# Tuning a minibinder against deoxycytidine kinase 2

Target, deoxycytidine kinase 2 from Geodia barretti: MAKRCAAGEGELQGNEEMISPAKKLCTSAVSGLRRIAVEGNIAAGKSTFLRLLKESSPAYHVISEPITKWQNVDSPGDSVTASQQCGGNLLDMFYREPKRWAYTFQTYACLSRLKAQLRQLPQEVTSQPNSTIFFERSVHSDKLVFAENCHDSGLLSDVEWNIYCDWHSFLLESLPLHFDAFIYLKTTPQTTWERTEERKTRGTDVASTT

Starting minibinder, 67 residues: QEFKILFVLTFEEMLLVLLIIMADPKKSINEEEIEKKFKKIASDFGAEFDDYDDVFEEFLEEFKKNQ

Co-folded model of the target and the binder:
């Protein structure tokens, strides 16, 4: 369960200063958190957050999710692997025939992420004592956000979904897929008016004048 | 499958995290440079500085305490 409750019951907030939680995260990440998964919707600014983190310190490293790499198969850079080219082709096939390719797409997306997480890191990363690796999403969101949505939308049959859940659970139990922490971005930029309206809603349980 | 620590960040908290990281106290205490960095961060997210100047002021107060 996320730290923040949706209803806001029992929380001390409204105009509460937010520097302490942010400072705690920064202190913890620097001192001992090596592997951090960053979750959030596309509208939450996850990609921008990760880019700015990478740019802010040579000790911060980002592992992009497979779909990002598949969407950029033709981009300049290191040579495109057979795996990346296969992913790009599959992405096109999925967009053209979603019901036919949903299971294959979701399976390959999760497999590609697992391979990236289990791959030995470059010595440049492992030789730095305070290096932190930020992973763009996780196998948890692969299942709970993407694959389950496909099933709910009728793109995966009940049999396909049950098979997906079975192998997904087996892999979680069998492989060293640990993260030291999760960061969930529950964010969208807002105007001052929008923030004021939300604070009124959140602040209904904070009736104290002092 | 078990995770040890979960941080749930609002947009304001995310901006603060980035400010704290980018304004290393060992490097600079120039308030004008910090404000410029904050404006760029907000712009990268499609946010207006005027909508979030309270976040900047909170950061600046805490930053001065740690000098």
């Amino acid at each position: 369960m996320a730290k923040r409750c949706a209803a806001g019951e029992g929380e001390l907030q409204g105009n509460e200063e937010m520097i302490s939680p942010a400072k705690k995260l920064c202190t913890s990440a620097v001192s001992g958190l090596r592997r951090i998964a960053v979750e959030g919707n596309i509208a939450a600014g996850k990609s921008t957050f990760l880019r700015l983190l990478k740019e802010s310190s040579p000790a911060y490293h980002v592992i992009s999710e497979p779909i990002t790499k598949w969407q950029n198969v033709d981009s300049p850079g290191d040579s495109v692997t057979a795996s990346q080219q296969c992913g790009g082709n599959l992405l096109d096939m999925f967009y053209r025939e979603p019901k036919r390719w949903a299971y294959t797409f979701q399976t390959y997306a999760c497999l590609s992420r697992l391979k990236a997480q289990l791959r030995q890191l470059p010595q440049e990363v492992t030789s730095q004592p305070n290096s932190t690796i930020f992973f763009e999403r996780s196998v948890h969101s692969d299942k709970l956000v993407f694959a389950e949505n496909c099933h709910d939308s009728g793109l995966l049959s009940d049999v396909e979904w049950n098979i997906y859940c079975d192998w997904h659970s087996f892999l979680l139990e069998s492989l060293p897929l640990h993260f030291d922490a999760f960061i969930y971005l529950k964010t969208t930029p807002q105007t001052t008016w929008e923030r004021t309206e939300e604070r009124k809603t959140r602040g209904t349980d904070v009736a104290s004048t002092t | 499958q078990e995770f040890k620590i979960l941080f749930v960040l609002t947009f304001e908290e995310m901006l603060l995290v980035l400010l704290i990281i980018m304004a290393d106290p060992k490097k600079s205490i120039n308030e004008e440079e910090i404000e410029k960095k904050f404006k760029k961060i907000a712009s990268d997210f499609g946010a207006e500085f005027d909508d979030y100047d309270d976040v900047f002021e909170e950061f600046l107060e805490e930053f001065k305490k740690n000098q």

The binder's strand pairs with the target backbone at Phe182, Tyr184 and Lys186. Its first helix lies against a hydrophobic surface that includes target Leu25, Cys26, Phe49 and Leu52. Its second helix meets the target around Thr48 and Arg51, and its third reaches from target Thr192 and Arg195 to Ile19 and Lys23.

All structures and binding effects here, however plausible, are computed rather than measured. Each round mutates the current lead, initially the starting binder.

## Round 1

With Ile5His/Val55Arg, predicted affinity for the target falls sharply. In the lead, Ile5 rests against target Ala181, while Val55 grazes target Arg195. The variant has no reliable bound structure. Repulsion between the new arginine and target Arg195 is plausible, but cannot be separated from the histidine's effect.

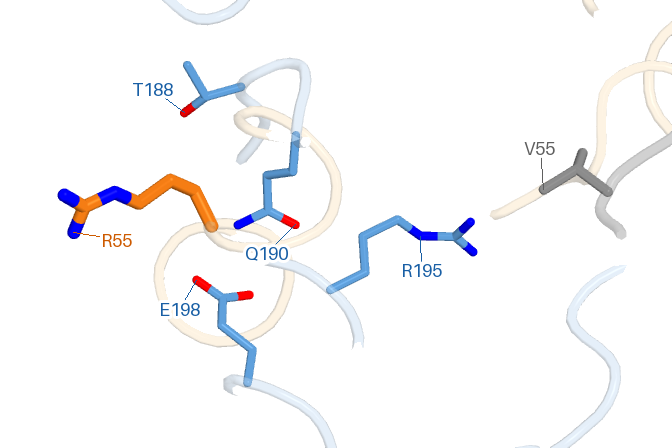
Val55Arg overlaid on the earlier pose, with the old side chain gray, the new one orange, and target Thr188, Gln190, Arg195 and Glu198 blue. These views use one predicted model apiece and draw its polar contacts as dashes; the text follows the consensus of the predictions, so the two can differ.

## Round 2

Within the binder, Gln1Ser/Ile5Gly/Leu6Val/Leu18Ala greatly decreases predicted affinity. The lead's Leu6 lies against target Phe182, and its Leu18 nestles among target Phe49, Leu52 and Leu53. Shortening both leucines may strip away hydrophobic packing, although the variant's placement is too uncertain to confirm this.

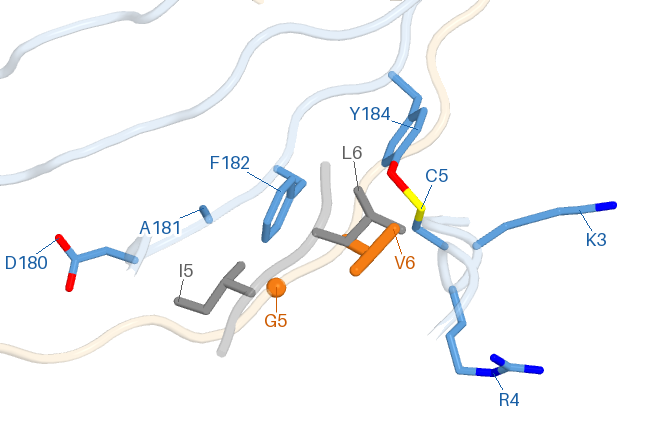
Leu6Val and Ile5Gly with target Asp180, Ala181, Phe182 and Tyr184.

## Round 3

Against the current lead, Leu6Glu/Leu16Glu/Val17Asn/Phe45Met is predicted to lose heavily on binding. No convincing complex emerges. The first three mutations put charged or polar groups where nonpolar side chains cover target Phe182, Met18, Ile19 and Leu25, and burying such groups is probably costly. The fourth removes an aromatic ring from beside target Phe49.

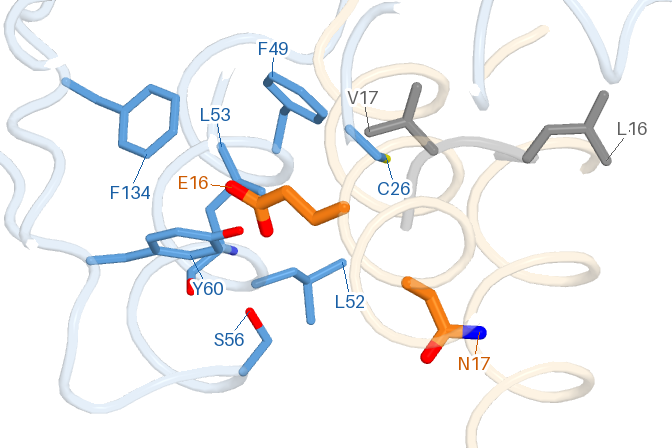
Val17Asn and Leu16Glu overlaid on the earlier pose, with target Cys26, Phe49, Leu52 and Leu53.

## Round 4

The Thr10Leu/Leu16Met/Asp51Tyr/Glu62Tyr variant is set against the current lead, and its computed binding is far inferior. The lead's Asp51 hydrogen-bonds to target Thr192, and its Glu62 forms a salt bridge with target Lys23. Bulky, neutral tyrosines seem poor substitutes, but there is no dependable pose to show which mutation matters.

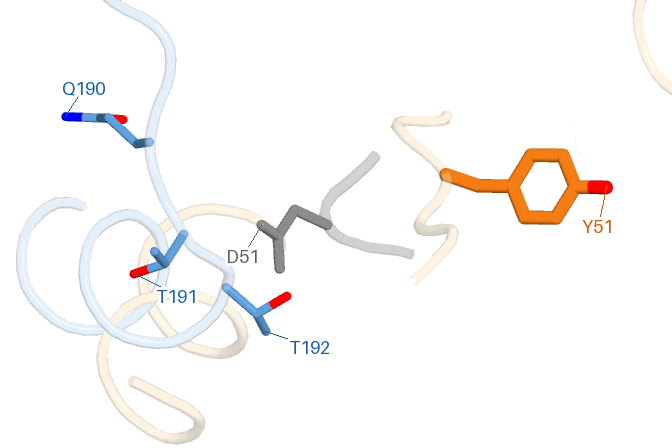
Asp51Tyr overlaid on the earlier pose, with target Gln190, Thr191 and Thr192.

## Round 5

With Ile21Trp/Phe45Arg, modelled affinity drops steeply. In the lead, Ile21 fits against target Cys26 and Tyr60, while Phe45 covers target Gly45, Thr48, Phe49 and Leu52. The variant cannot be placed reliably. Tryptophan may crowd the first site, and arginine may bring an unwelcome charge to the second.

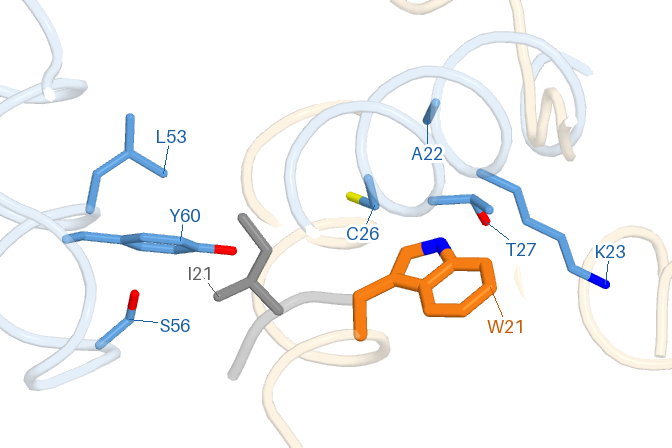
Ile21Trp overlaid on the earlier pose, with target Cys26, Leu53, Ser56 and Tyr60.

## Round 6

The Lys4His/Ile5Gly/Thr10Asp/Glu58Arg change leaves predicted affinity about the same, and the starting binder remains the lead. Binder Gly5 gives up packing against target Ala181 but keeps the backbone hydrogen bond to target Phe182, suggesting that this side chain is dispensable. Binder position 58 trades one like-charge neighbour, target Glu17, for another, target Arg195.

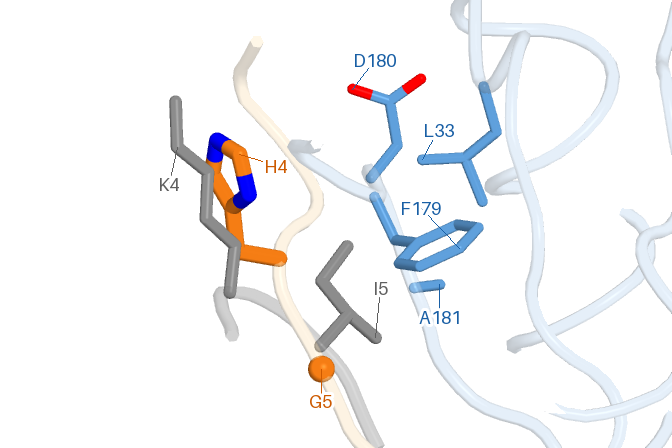
Ile5Gly and Lys4His with target Leu33, Phe179, Asp180 and Ala181.

## Round 7

Against the current lead, Phe3Ile/Lys4His/Ile5Gly/Pro25Asn wins on predicted binding, and all four mutations carry forward. In the first helix, Asn25 hydrogen-bonds to the backbone of target Ser56, whereas proline makes no lasting contact. Binder Ile3 and His4 only brush target Asp180, and binder Glu62 gains packing against target Lys23. The new hydrogen bond is an appealing explanation, but its contribution is not isolated.

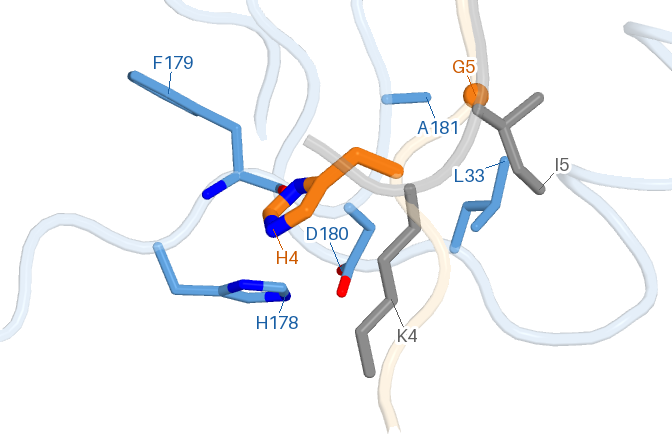
Ile5Gly and Lys4His with target His178, Phe179, Asp180 and Ala181.

## Round 8

Set against the new lead, Thr10Asp/Leu18Ala shows far inferior computed binding. Where binder Leu18 engages target Phe49, Leu52 and Leu53, alanine just reaches Leu52. Binder Ile21 also loses its packing against target Tyr60. Since Thr10Asp appears in the neutral combination of round 6, the underfilled hydrophobic patch is the likelier main cause.

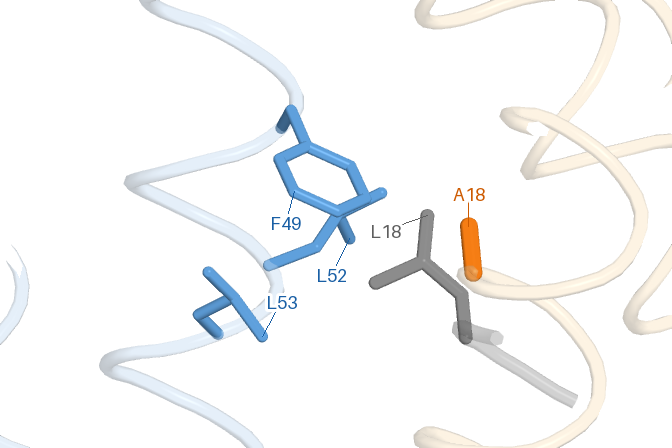
Leu18Ala with target Phe49, Leu52 and Leu53.

## Round 9

With Ile3Phe/Ile21Phe/Asp53Ser/Glu62Ile, predicted affinity falls a long way. Binder Phe3 picks up target Ala181, and binder Phe21 meets target Leu53 and Tyr60. However, the salt bridge to target Lys23 disappears, the pose shifts, and the first helix loses contacts with target Met18 and Ala22. These losses apparently outweigh the local gains.

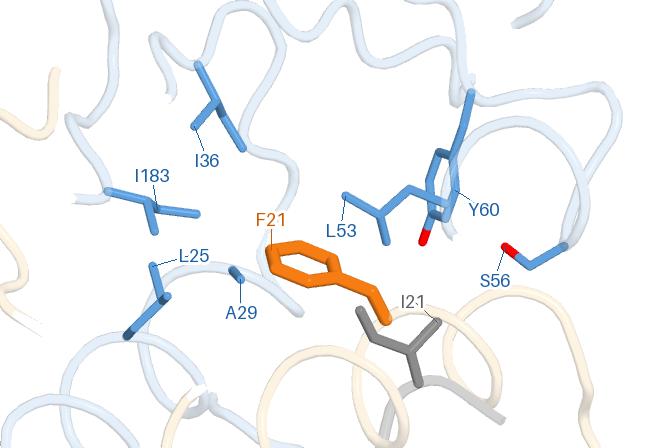
Ile21Phe with target Leu25, Ala29, Leu53 and Tyr60.

## Round 10

Within the binder, Met22Leu/Lys65Glu increases predicted affinity, and this variant becomes the current lead. Neither position 22 in the first helix nor position 65 in the third holds a steady target contact just before or after the change, so the contacts do not explain the gain.

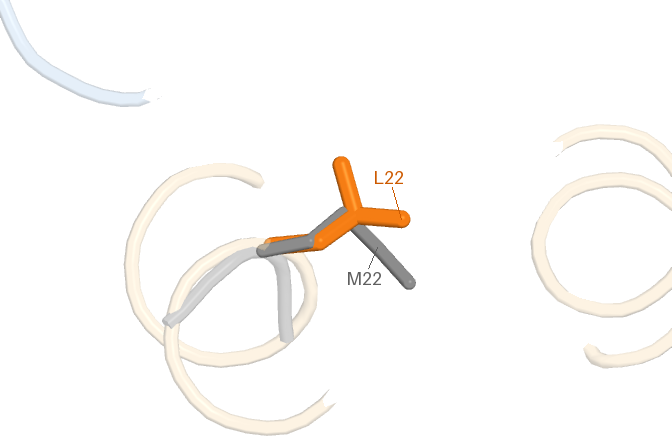
Met22Leu, with no target residue near enough to draw.

## Round 11

Against the current lead, Leu16Val/Asp50Ser/Glu58Leu/Glu62Leu is expected to lose badly on binding. The lead's Leu16 and Glu58 both lean on target Met18 and Ile19. Binder Glu58 also hydrogen-bonds to the latter's backbone, and binder Glu62 pairs with target Lys23. Leucine side chains offer neither polar interaction, which may contribute, though the variant's binding mode is unresolved.

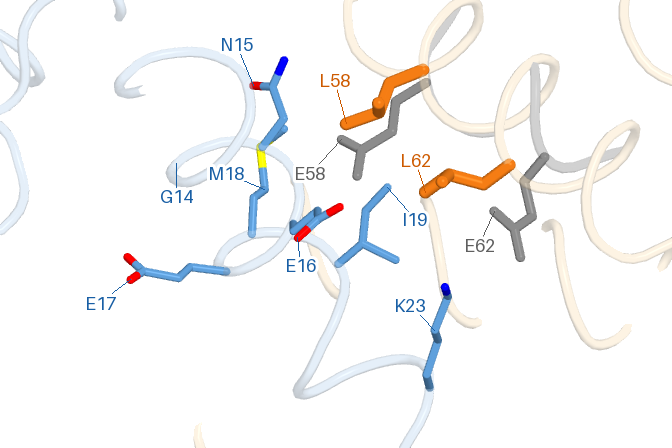
Glu58Leu and Glu62Leu with target Glu17, Met18, Ile19 and Lys23.

## Round 12

The Val17Thr/Asp54Gly variant is compared with the current lead, and its modelled binding is much weaker. Binder Val17 sits among target Ala22, Leu25, Cys26 and Phe49, whereas the more polar threonine only skims the first two. Glycine removes the salt bridges from binder Asp54 to target Arg195 and Arg199. The pose moves, and binder Glu12 also loses its bridge to target Arg195. Either mutation could be responsible.

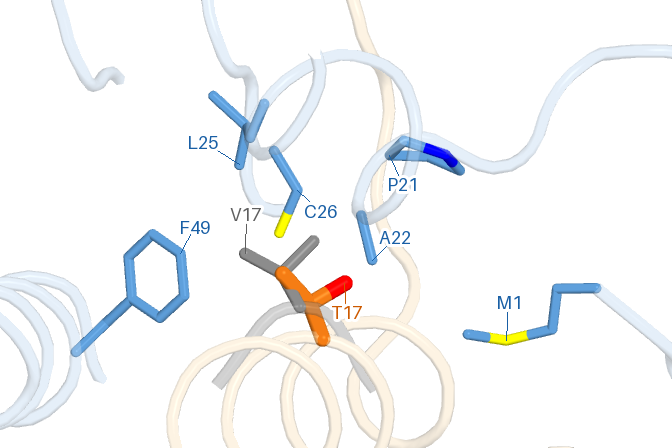
Val17Thr with target Ala22, Leu25, Cys26 and Phe49.

## Round 13

With Thr10Asp/Asp24Leu, predicted affinity falls. Binder Asp10, in the loop after the strand, lightly touches target Lys186 and Thr187, where threonine grazes only the latter. Position 24 goes from no steady contact to brushing target Cys26 and Val30. These marginal contacts offer no clear reason for the decline.

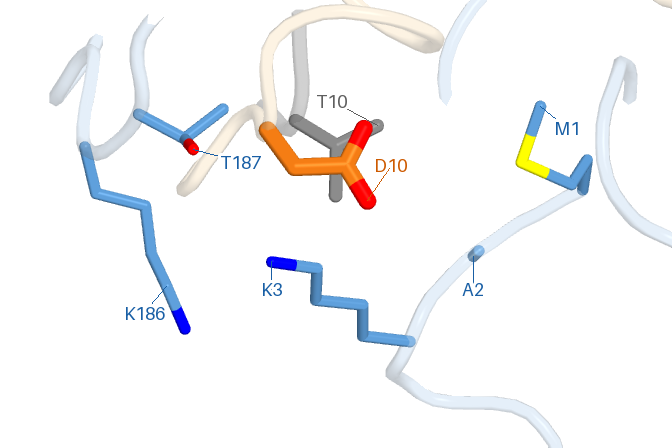
Thr10Asp with target Lys3, Lys186 and Thr187.

## Round 14

The Ile21Phe/Glu61Arg change strongly decreases the binder's computed affinity, and no trustworthy pose results. The lead's Glu61 has no regular target partner, so suspicion falls on the larger ring at position 21, beside target Cys26 and Tyr60. An effect of the charge reversal remains possible.

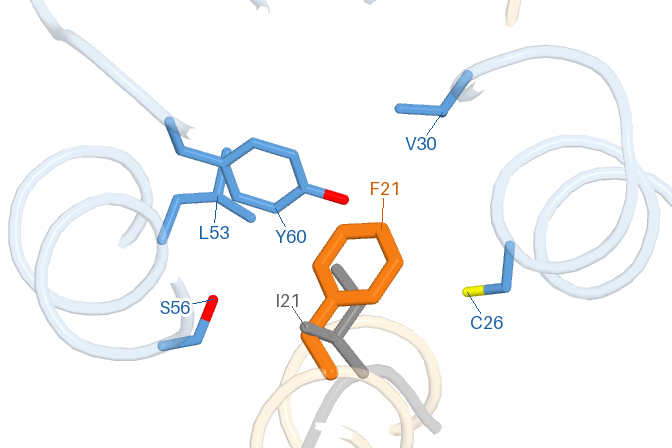
Ile21Phe with target Cys26, Val30, Leu53 and Tyr60.

## Round 15

Against the current lead, Leu6Val/Ile20Leu/Ile21Phe/Asp54Gly loses by a wide margin on predicted binding. The mutations reshape two side chains that meet target Cys26, shorten one on target Phe182, and remove an acidic partner of target Arg195 and Arg199. Without a well-defined complex, the loss cannot be apportioned.

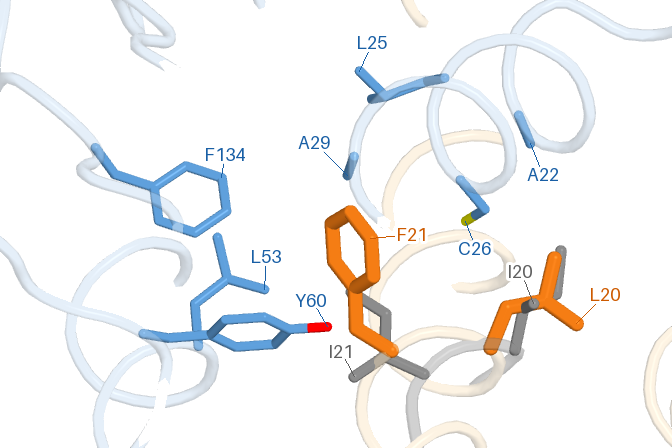
Ile21Phe and Ile20Leu with target Ala22, Leu25, Cys26 and Tyr60.

## Round 16

Set beside the current lead, Ile21Val/Phe45Tyr/Ala47Ser/Glu62Ile is far inferior in expected binding. It adds hydroxyls to binder positions facing target Phe49 and Pro189, trims position 21, and removes the charge paired with target Lys23. Each could hurt, but the variant's position on the target is uncertain.

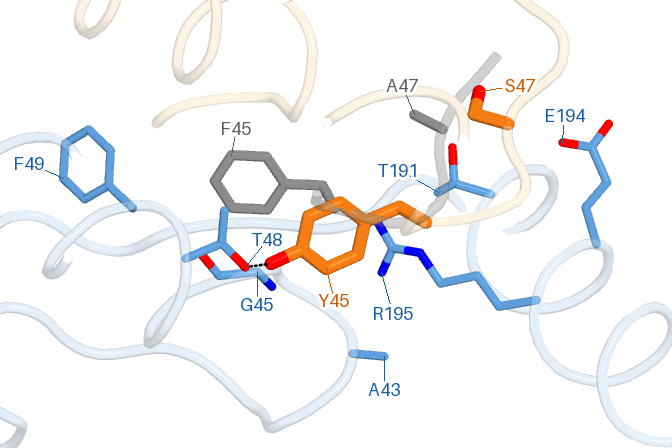
Phe45Tyr and Ala47Ser with target Gly45, Thr48, Phe49 and Thr191.

## Round 17

With Thr10Asp/Ile21Phe, predicted affinity drops sharply. Binder Phe21 keeps target Cys26 and Tyr60 and adds Ala29 and Leu53, while neighbouring binder Ile20 loses its packing against target Lys23. The ring may disturb the seating of the helix despite touching more of the target, although the lightly engaged Asp10 could share the blame.

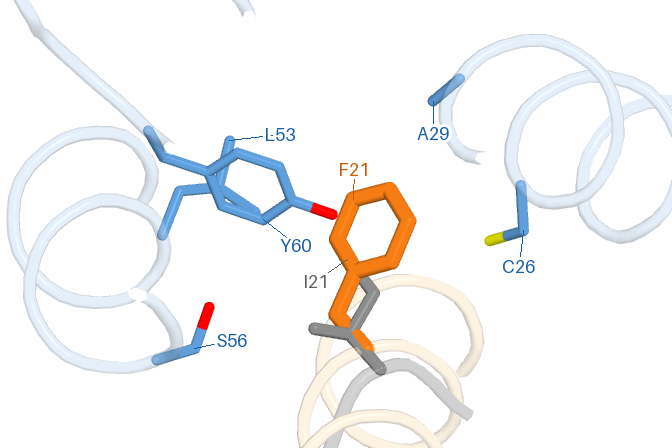
Ile21Phe with target Cys26, Ala29, Leu53, Ser56 and Tyr60.

## The final design

The best design is the round 10 lead, carrying Phe3Ile/Lys4His/Ile5Gly/Met22Leu/Pro25Asn/Lys65Glu: QEIHGLFVLTFEEMLLVLLIILADNKKSINEEEIEKKFKKIASDFGAEFDDYDDVFEEFLEEFKENQ

Its predicted binding is far better than that of the starting binder, and its interface is modelled with moderate confidence.

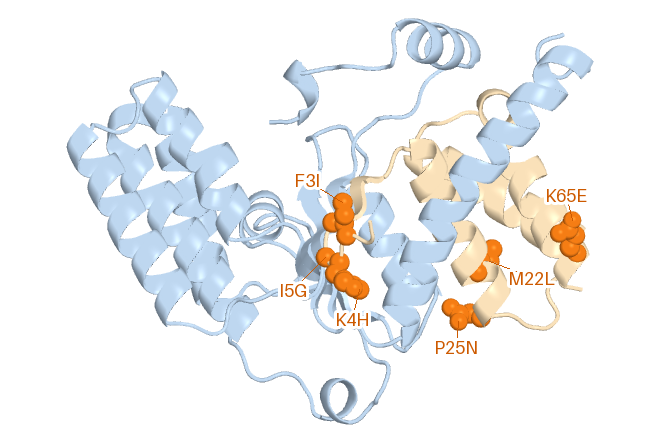
The final complex, with the target pale blue, the binder pale orange, and side chains that differ from the start as orange spheres.

## What this target wants

The predictions favor a binder strand, Leu6 to Leu9, paired with the target backbone from Phe182 to Lys186, with glycine sufficient at position 5. Beside it, they favor a closely fitted hydrophobic face of binder Leu16, Val17, Leu18, Ile20, Ile21 and Phe45.

Around that face, the favored designs keep acidic side chains: binder Glu12 and Asp54 for target Arg195, Asp44 for target Arg51, Asp51 for target Thr192, and Glu62 for target Lys23. The predicted gains come with combinations of peripheral mutations, one of which lets binder Asn25 bond to the backbone of target Ser56.

The predictions argue against shrinking binder Leu18, adding polarity at position 17, replacing Phe45, placing an aromatic ring at position 21, or removing the acids at 51, 54 and 62. Each warning is inferred from mutations made in combination.